The target is sulfite reductase from Desulfobacterales, possibly a single domain of it.

Target sequence: MAEATFQGKTFTIDEDGFLEDYETGKCEEWIQFVKDQEGIDELNDEHRKVLNVLQDYYEKNGIAPMVRVLSKVTKFKLKHIYELFPSGPGKGACKMAGLPKPTGCV

Starting antibody Fv, numbered sequentially along each chain: VH: EVQLVESGGGLVQPGGSLRLSCAASGYTFTSGNMHWVRQAPGKGLEWVGMINPNTGRTRFNPNFKDRFTISADTSKNTAYLQMNSLRAEDTAVYYCATISAPILQLAYWGQGTLVTVSS VL: DIQMTQSPSSLSASVGDRVTITCKSSQSIFYEYMDKYDLAWYQQKPGKAPKLLIYWASSLASGVPSRFSGSGSGTDFTLTISSLQPEDFATYYCQQSLYPPYTFGQGTKVEIK

A model of the two together, with the target as the first chain:
């Protein structure tokens, strides 16, 4: 268990850098923190579509989508998801969305 | 395999309180929302609400929002339904249920616990 | 709130009969992200918990006999039992789980003639 600080906010993270305090980690500061880790200059509408789908799916079901489900739901091919999130759907997109370490998003 | 076991039902007077428990085993407790569904005698099924065990966030049927709360304790793999200001109309069998990935529908149900609200 | 209306409320049938139960939602329950209708069918016997039969309107749950099938689109959905068996006498419920509060139909009781 570790901490990360960004723009004056402190986040509790696991050994893989995933957020452990979900109530504090859904803020825009967390999203921007992970965006900077990914080396993304600015989040576009396609980034936000992926994040919104992940958050909506997780809110409804209580589990993150599998990679092939994420691709199907967003209608983005896996290659495009890697173009948007260099660390991929799990360590990139799910982490940025504030979801817990995935059992179904890897 | 997956098991959900409700407990805590019983006889309670109107205006009283009761806490139901749903003990889960055989799966990762934090992998899916936990739902509460009730069934009054001779009546159909009514969704009470749900909780995400990871985040603690809940959604409720508006009929219950002010009187019922849902919580979860991940250290005990247990969800709770706290019922306050009970009325005769709350007499029902209360079920907990959870989804099955990749189905995302209520595939696993407990046996139910009976709550009777009567003078 | 989305209302789910089942028809009929009850029916009597003989073993071997084809049984059809309908469920109508008050609005679309199409989940655009999955391109599927968020509709489930449950079977419930007296004193027992509901059992999932059908999910996503037409997908058969594991261990459910193939005589059960689901169909439908828009707001109109059907559960069919192609050849009724003695163990199929039960109450059947449809459920939408697209928008909270999630709602069930009022149930259809299937009785032996």
């Amino acid at each position: 268990m570790a901490e990360a600080t960004f723009q004056g906010k402190t986040f509790t993270i696991d050994e893989d850098g995933f957020l452990e305090d979900y109530e504090t980690g859904k803020c825009e500061e967390w999203i921007q923190f992970v965006k900077d880790q990914e080396g993304i200059d600015e989040l576009n509408d396609e980034h936000r579509k992926v994040l919104n789908v992940l958050q909506d799916y997780y809110e409804k079901n209580g589990i993150a989508p599998m990679v092939r489900v994420l691709s199907k739901v967003t209608k983005f091919k896996l290659k495009h998801i890697y173009e948007l999130f260099p660390s991929g759907p799990g360590k990139g997109a799910c982490k940025m969305a504030g979801l817990p370490k995935p059992t179904g998003c890897v | 395999e997956v098991q959900l076991v409700e407990s805590g039902g019983g006889l309670v007077q109107p205006g009283g309180s009761l806490r139901l428990s749903c003990a889960a085993s055989g799966y990762t407790f934090t992998s899916g929302n936990m739902h509460w569904v009730r069934q009054a005698p001779g009546k159909g099924l009514e969704w009470v609400g749900m909780i995400n065990p990871n985040t603690g966030r809940t959604r409720f049927n508006p009929n219950f929002k002010d009187r019922f709360t849902i919580s979860a304790d991940t250290s005990k793999n247990t969800a709770y339904l706290q019922m306050n200001s009970l009325r005769a109309e709350d007499t029902a069998v209360y079920y907990c249920a959870t989804i099955s990935a990749p189905i995302l529908q209520l595939a696993y149900w407990g046996q139910g616990t009976l709550v009777t609200v009567s003078s | 709130d989305i209302q789910m209306t089942q028809s009929p409320s009850s029916l009597s049938a003989s073993v071997g009969d084809r049984v059809t139960i309908t469920c109508k939602s008050s609005q679309s329950i199409f989940y655009e992200y999955m391109d599927k209708y968020d509709l489930a069918w449950y079977q419930q016997k007296p004193g027992k918990a509901p059992k999932l039969l059908i999910y996503w309107a037409s997908s058969l749950a594991s261990g459910v006999p193939s005589r059960f099938s689901g169909s439908g689109s828009g707001t109109d959905f059907t559960l069919t039992i192609s050849s009724l068996q003695p163990e199929d006498f039960a109450t059947y419920y449809c459920q939408q789980s697209l928008y909270p509060p999630y709602t069930f139909g009022q149930g259809t009781k299937v009785e032996i003639k």

All structures and effects described here come from computation, and none from experiment.

How do VH G32N, T55N and A101P affect complex formation? It is predicted to be disfavoured, so the starting design remains the reference. VH Pro101 rests against target Ile63, which alanine only grazed, and VH Asn55 still meets target Tyr22. However, the backbone hydrogen bond from VH Gly32 to target Gly62 disappears, and VH Asn33 and Ile99 lose their hold on target Asn61, probably outweighing the gain.

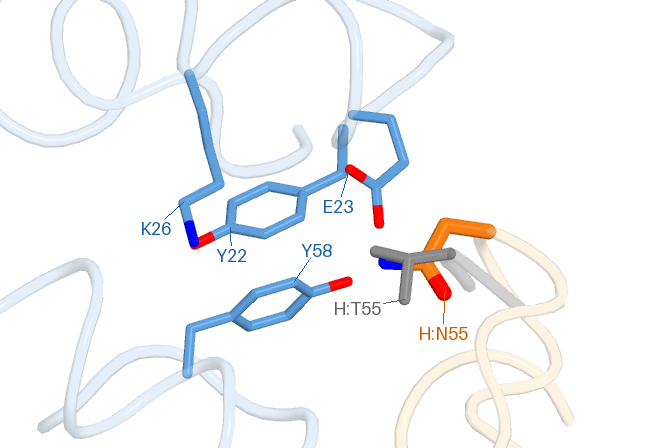
VH T55N near target Tyr22 and Tyr58, with the old side chain gray, the new one orange and target residues blue. In every panel, a dashed line is a polar contact in that particular model; some don't hold up in repeat predictions, and the text doesn't count them.

Is the interaction likely to be reinforced by VH T55S with VL F30Y and D35E? No, it is likely undermined. Lacking threonine's methyl group, VH Ser55 only brushes target Tyr22, and VH Asn52 no longer lies against target Tyr58. Little seems to compensate, since VL Glu35 hardly reaches target Lys72 and neither ring at VL 30 makes a lasting contact.

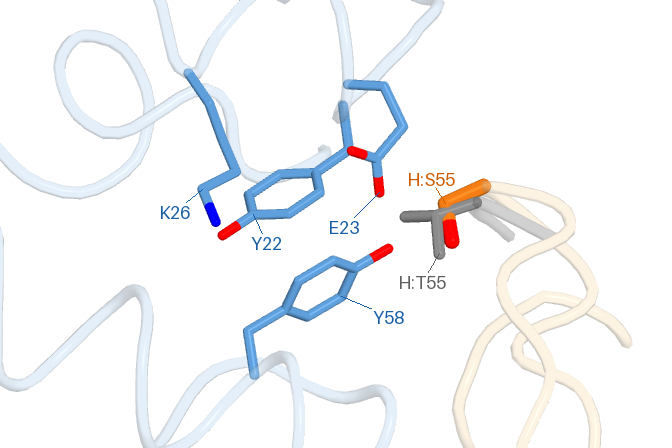
VH T55S beside target Tyr22, Glu23 and Tyr58.

Do VH A101P, VL Y31R and VL D35E increase binding, decrease it or leave it unchanged? Predicted binding increases, and this mutant becomes the reference. VH Pro101 again meets target Ile63. VL Arg31 keeps tyrosine's contact with target Lys60 and adds a salt bridge to target Asp56, while the longer VL Glu35 pairs with target Lys75, where aspartate had no steady partner. VL Tyr33 and Met34 also engage target Tyr57, although VL Asp38 and Ser97 lose their bonds to target Lys60. Complementary charges plausibly help, but no mutation can be credited alone.

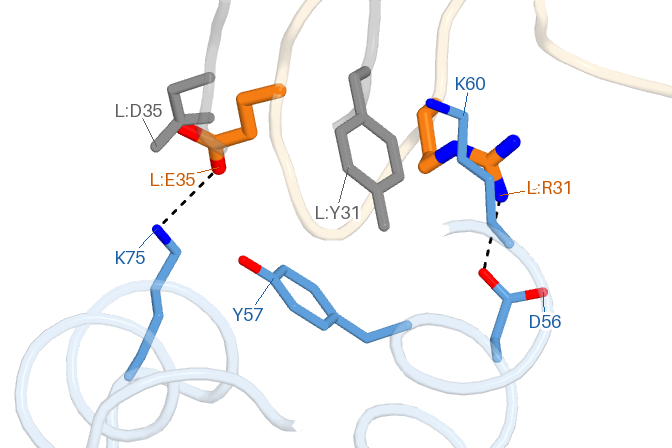
VL Y31R and D35E with target Asp56, Tyr57, Lys60 and Lys75.

If we introduced VH N33T, VH N52V and VL Y102E, should we expect the binder to improve? No, expect a steep decline, with no reliable placement on the target. In the reference, VH Asn33 hydrogen-bonds to the backbone of target Glu59, Lys60 and Asn61, and VH Asn52 to target Tyr58. Threonine is shorter and valine has no polar side-chain group, so these bonds probably suffer. VL Tyr102 only skimmed target Lys60.

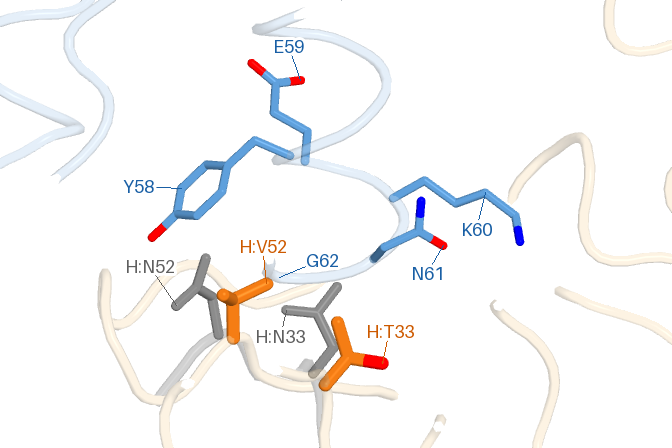
VH N33T and N52V laid onto the reference pose, near target Tyr58 through Gly62.

What happens to complex formation with VH G32Y, N33S and P101Y? It is predicted to be strongly disfavoured, and no convincing complex emerges. Bulky rings replace VH Gly32, bonded to target Gly62, and VH Pro101, fitted against target Ile63. They may crowd this loop, while serine may fall short of the target backbone that VH Asn33 reached.

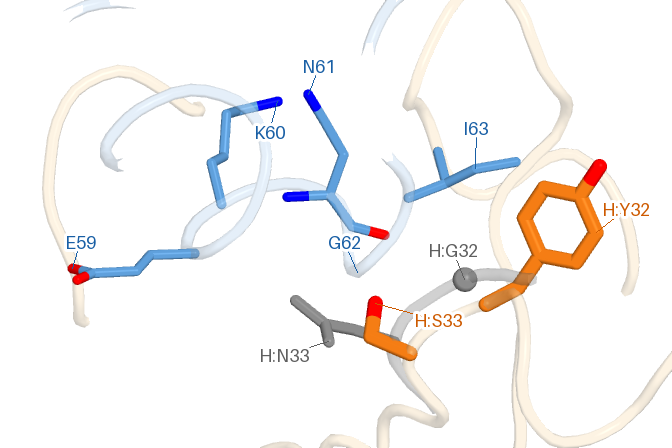
VH N33S and G32Y laid onto the reference pose, near target Glu59 through Ile63.

Are VH G32N and VL R31Y likely to strengthen the interaction? No, it is likely to be badly weakened, and the binding position becomes uncertain. Restoring VL Tyr31 removes the charge that paired with target Asp56. The starting design docked with that tyrosine, however, so disturbing the bond between VH Gly32 and target Gly62 may also matter.

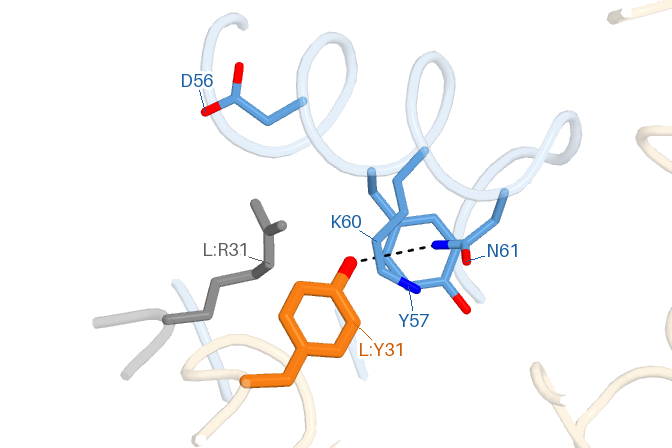
VL R31Y near target Asp56 and Lys60.

Is binding higher, lower or unchanged with VH S31T, VL S97T and VL Y102D? It is predicted to be much lower, with no dependable docking. VH Ser31 only grazed target Gly62 and Ile63, as VL Ser97 and Tyr102 did target Lys60. Such light contacts do not explain the loss.

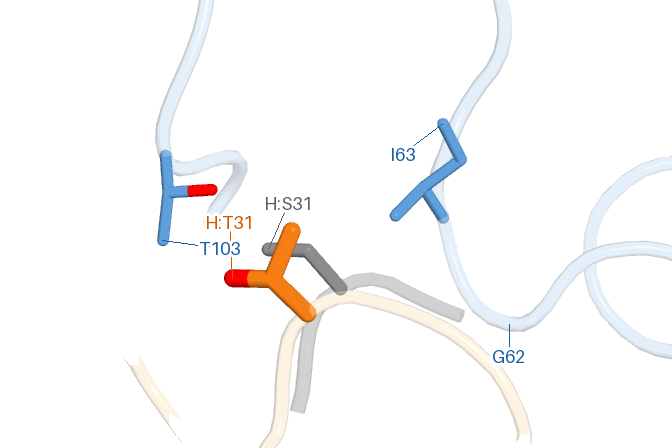
VH S31T near target Gly62, Ile63 and Thr103.

Should we expect improvement from VH Q105S with VL S97G and Y102M? No, expect a large decline and an unresolved complex. All the original residues sat at the fringe of target Lys60. They may support the shape of the binding loops, though their contacts give no clear answer.

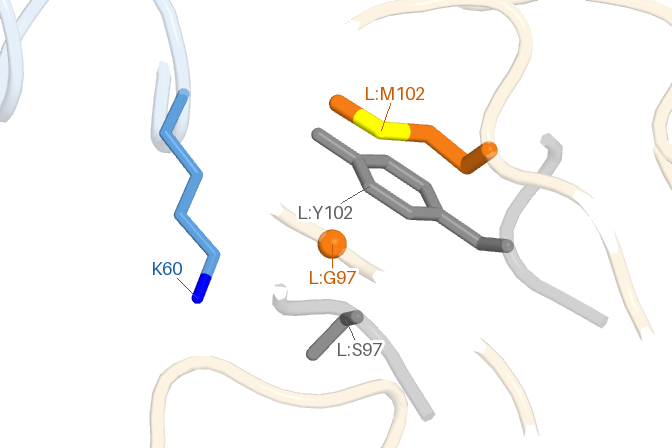
VL S97G and Y102M around target Lys60.

How does complex formation respond to VL Y33R and Y102F? It is predicted to be heavily disfavoured, leaving no trustworthy pose. VL Tyr33 lay against target Val53, Asp56 and Val73, hydrogen-bonding to target Asp56 and the backbone of target Tyr57. Arginine probably suits this partly nonpolar patch poorly, although the hydroxyl lost from VL Tyr102, near target Lys60, could also contribute.

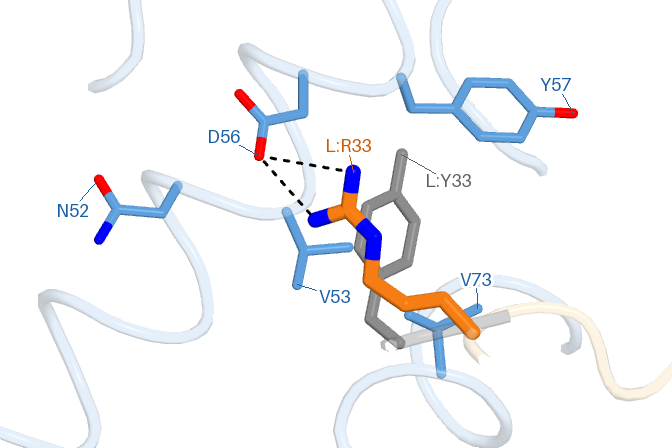
VL Y33R near target Val53, Asp56, Tyr57 and Val73.

Would VH G32D and VL D38S reinforce the interaction? No, they likely undermine it, and the binder adopts a different pose. The backbone bond from VH 32 to target Gly62 is gone, as is the faint contact between VL 38 and target Lys60. Neither new residue finds a steady partner.

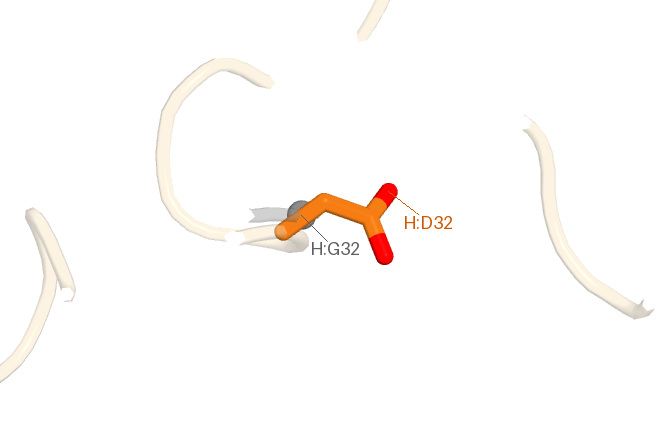
VH G32D, with the old binder laid onto the new pose and no target residue close enough to draw.

Which way does binding move with VH G32N, VH R57K and VL I29L? It is predicted to fall sharply, and the complex cannot be placed with confidence. VH Arg57 formed salt bridges with target Glu23 and Glu59, which lysine's smaller charged group may not span. The glycine bonded to target Gly62 is also replaced, while VL Ile29 had no lasting target contact.

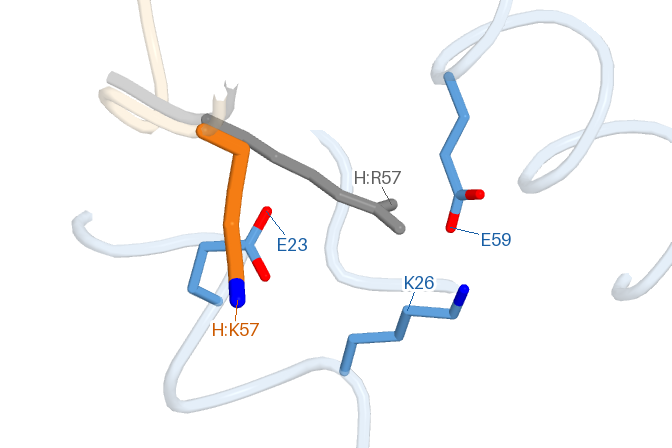
VH R57K laid onto the reference pose, near target Glu23, Lys26 and Glu59.

Would the binder improve with VH L104N and VL S97L? No, expect no meaningful change, so the reference stays. VH Asn104 trades leucine's nonpolar contact with target Tyr57 for a hydrogen bond and stays against target Asn61, but loses the backbone bond to target Lys60. VL Leu97, like serine, only skims that lysine. VH Asn52 gains contact with target Gly62 while VH Thr55 and Pro101 lose their packing, so gains and losses appear to cancel.

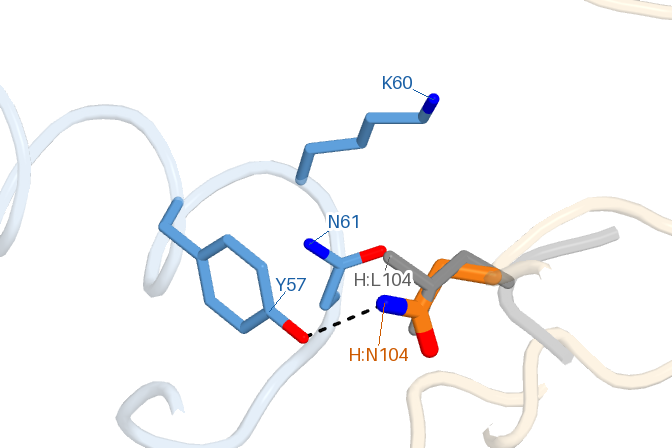
VH L104N with target Tyr57, Lys60 and Asn61.

What do VH N33S, VH L104F and VL E35D do to complex formation? It is predicted to be greatly disfavoured, with no credible docking. Shorter side chains may break the bonds from VH Asn33 to the target backbone and from VL Glu35 to target Lys75. Phenylalanine may also be too large where VH Leu104 met target Tyr57 and Asn61.

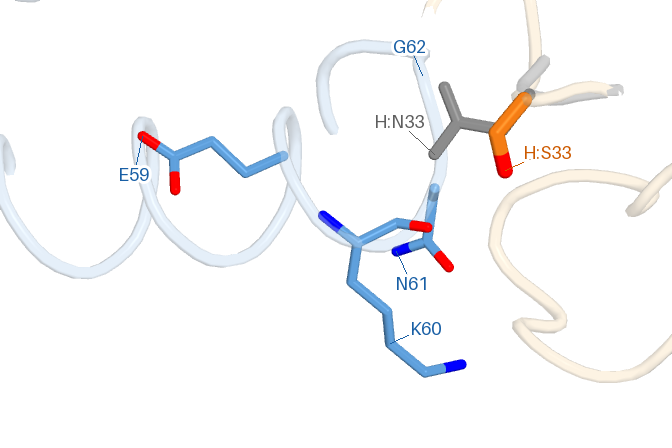
VH N33S laid onto the reference pose, near target Glu59 through Gly62.

Is the interaction likely to be strengthened by VL F30Y and Y99K? Yes, it is likely reinforced, and this mutant becomes the reference. Neither position contacts the target steadily before or after. Elsewhere, VH Thr55 gains contact with target Pro100 and VH Arg59 forms a salt bridge with target Glu59, suggesting an indirect effect on how the binder sits.

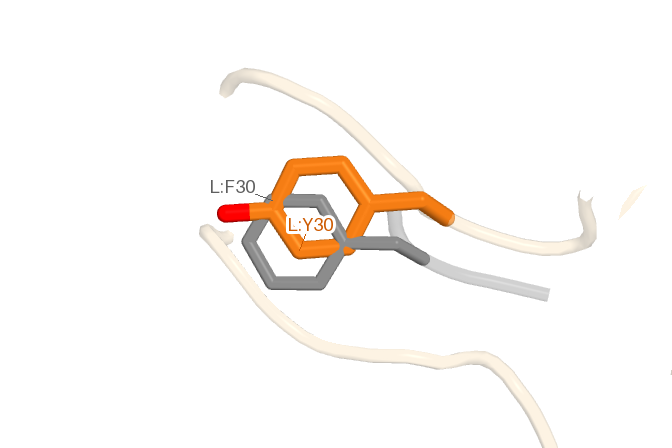
VL F30Y, with no target residue close enough to draw.

Do VH F29N and P102I raise binding, lower it or leave it alone? Predicted binding drops substantially. Neither position holds the target in either design, yet VH Gly32, Asn52 and Thr55 lose contacts with target Gly62, Tyr58 and Tyr22 respectively. VL Asp38 regains its salt bridge to target Lys60, but the like-charged VL Arg31 also lies close to that lysine. The original phenylalanine and proline may keep their loops in shape.

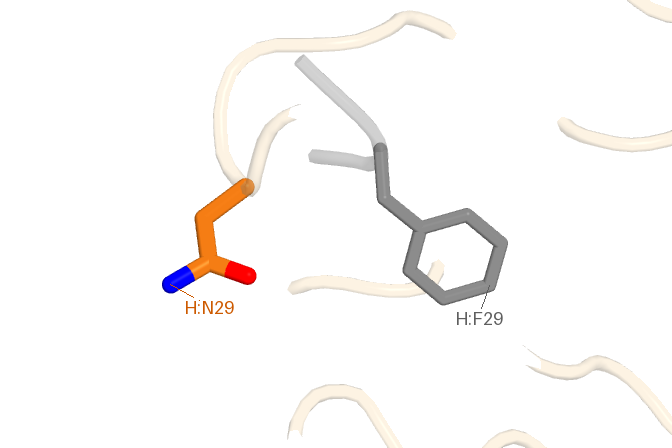
VH F29N, with the old binder laid onto the new pose and no target residue close enough to draw.

If we introduced VH G32N and R57K, should we expect a better binder? No, expect a large decline. VH Lys57 meets target Glu23, whereas arginine has no steady partner in this reference. But VH Asn32 merely brushes target Asn61 and Gly62, without glycine's backbone bond, and VH Asn52, Thr55 and Arg59 lose contacts with target Tyr58, Pro100 and Glu59 respectively. This suggests the heavy chain is less well seated.

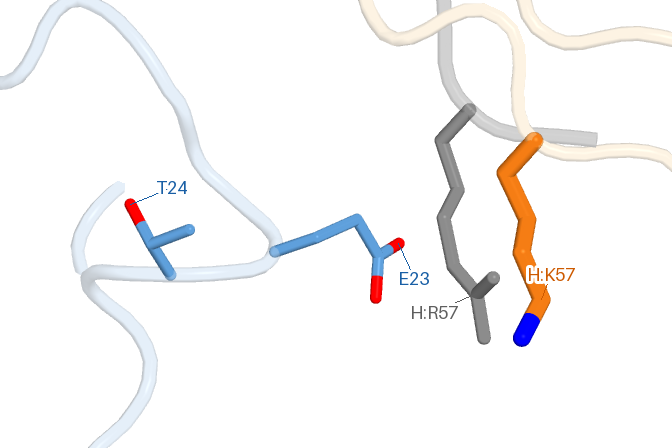
VH R57K near target Glu23 and Thr24.

Which design is best overall? It is the one carrying VH A101P with VL F30Y, Y31R, D35E and Y99K, which is predicted to bind far better than the start, with a confidently modelled interface.

Final sequence: VH: EVQLVESGGGLVQPGGSLRLSCAASGYTFTSGNMHWVRQAPGKGLEWVGMINPNTGRTRFNPNFKDRFTISADTSKNTAYLQMNSLRAEDTAVYYCATISPPILQLAYWGQGTLVTVSS VL: DIQMTQSPSSLSASVGDRVTITCKSSQSIYREYMEKYDLAWYQQKPGKAPKLLIYWASSLASGVPSRFSGSGSGTDFTLTISSLQPEDFATYYCQQSLKPPYTFGQGTKVEIK

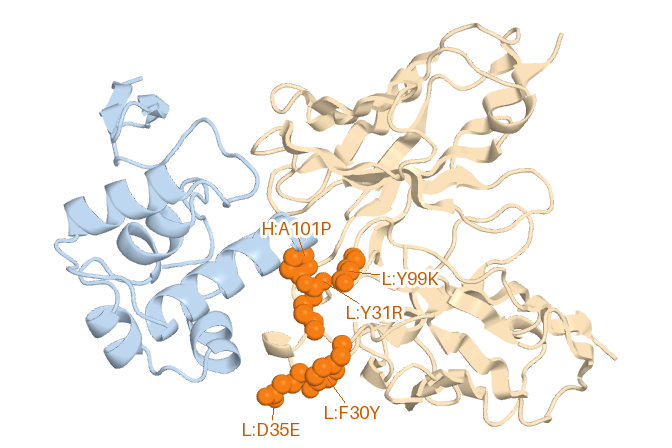
The final complex, with the target pale blue, the binder pale orange and side chains that differ from the start as orange spheres.

What does this target want from a binder? The predictions favour close backbone recognition of target Glu59 through Gly62, using glycine at VH 32 and asparagine at VH 33. Around these, they favour VH Asn52 and Thr55 against target Tyr58, Tyr22 and Pro100, and compact nonpolar VH Ile99 and Pro101 against target Asn61 and Ile63. VH 104, beside target Tyr57, appears to accept leucine or asparagine. On the light chain, aromatic VL Tyr33 and nonpolar VL Met34 cover the patch around target Val53, Tyr57 and Val73. Opposite charges complete the fit, pairing VL Arg31 with target Asp56, VL Glu35 with target Lys75 and VH Arg59 with target Glu59.

The predictions argue against replacing VH Gly32, VH Asn33, VL Tyr33 or VL Tyr102, since every mutant that did so fared worse, though always with other mutations present. They also counsel care with loop residues such as VH Phe29 and Pro102, which may support the interface without touching the target.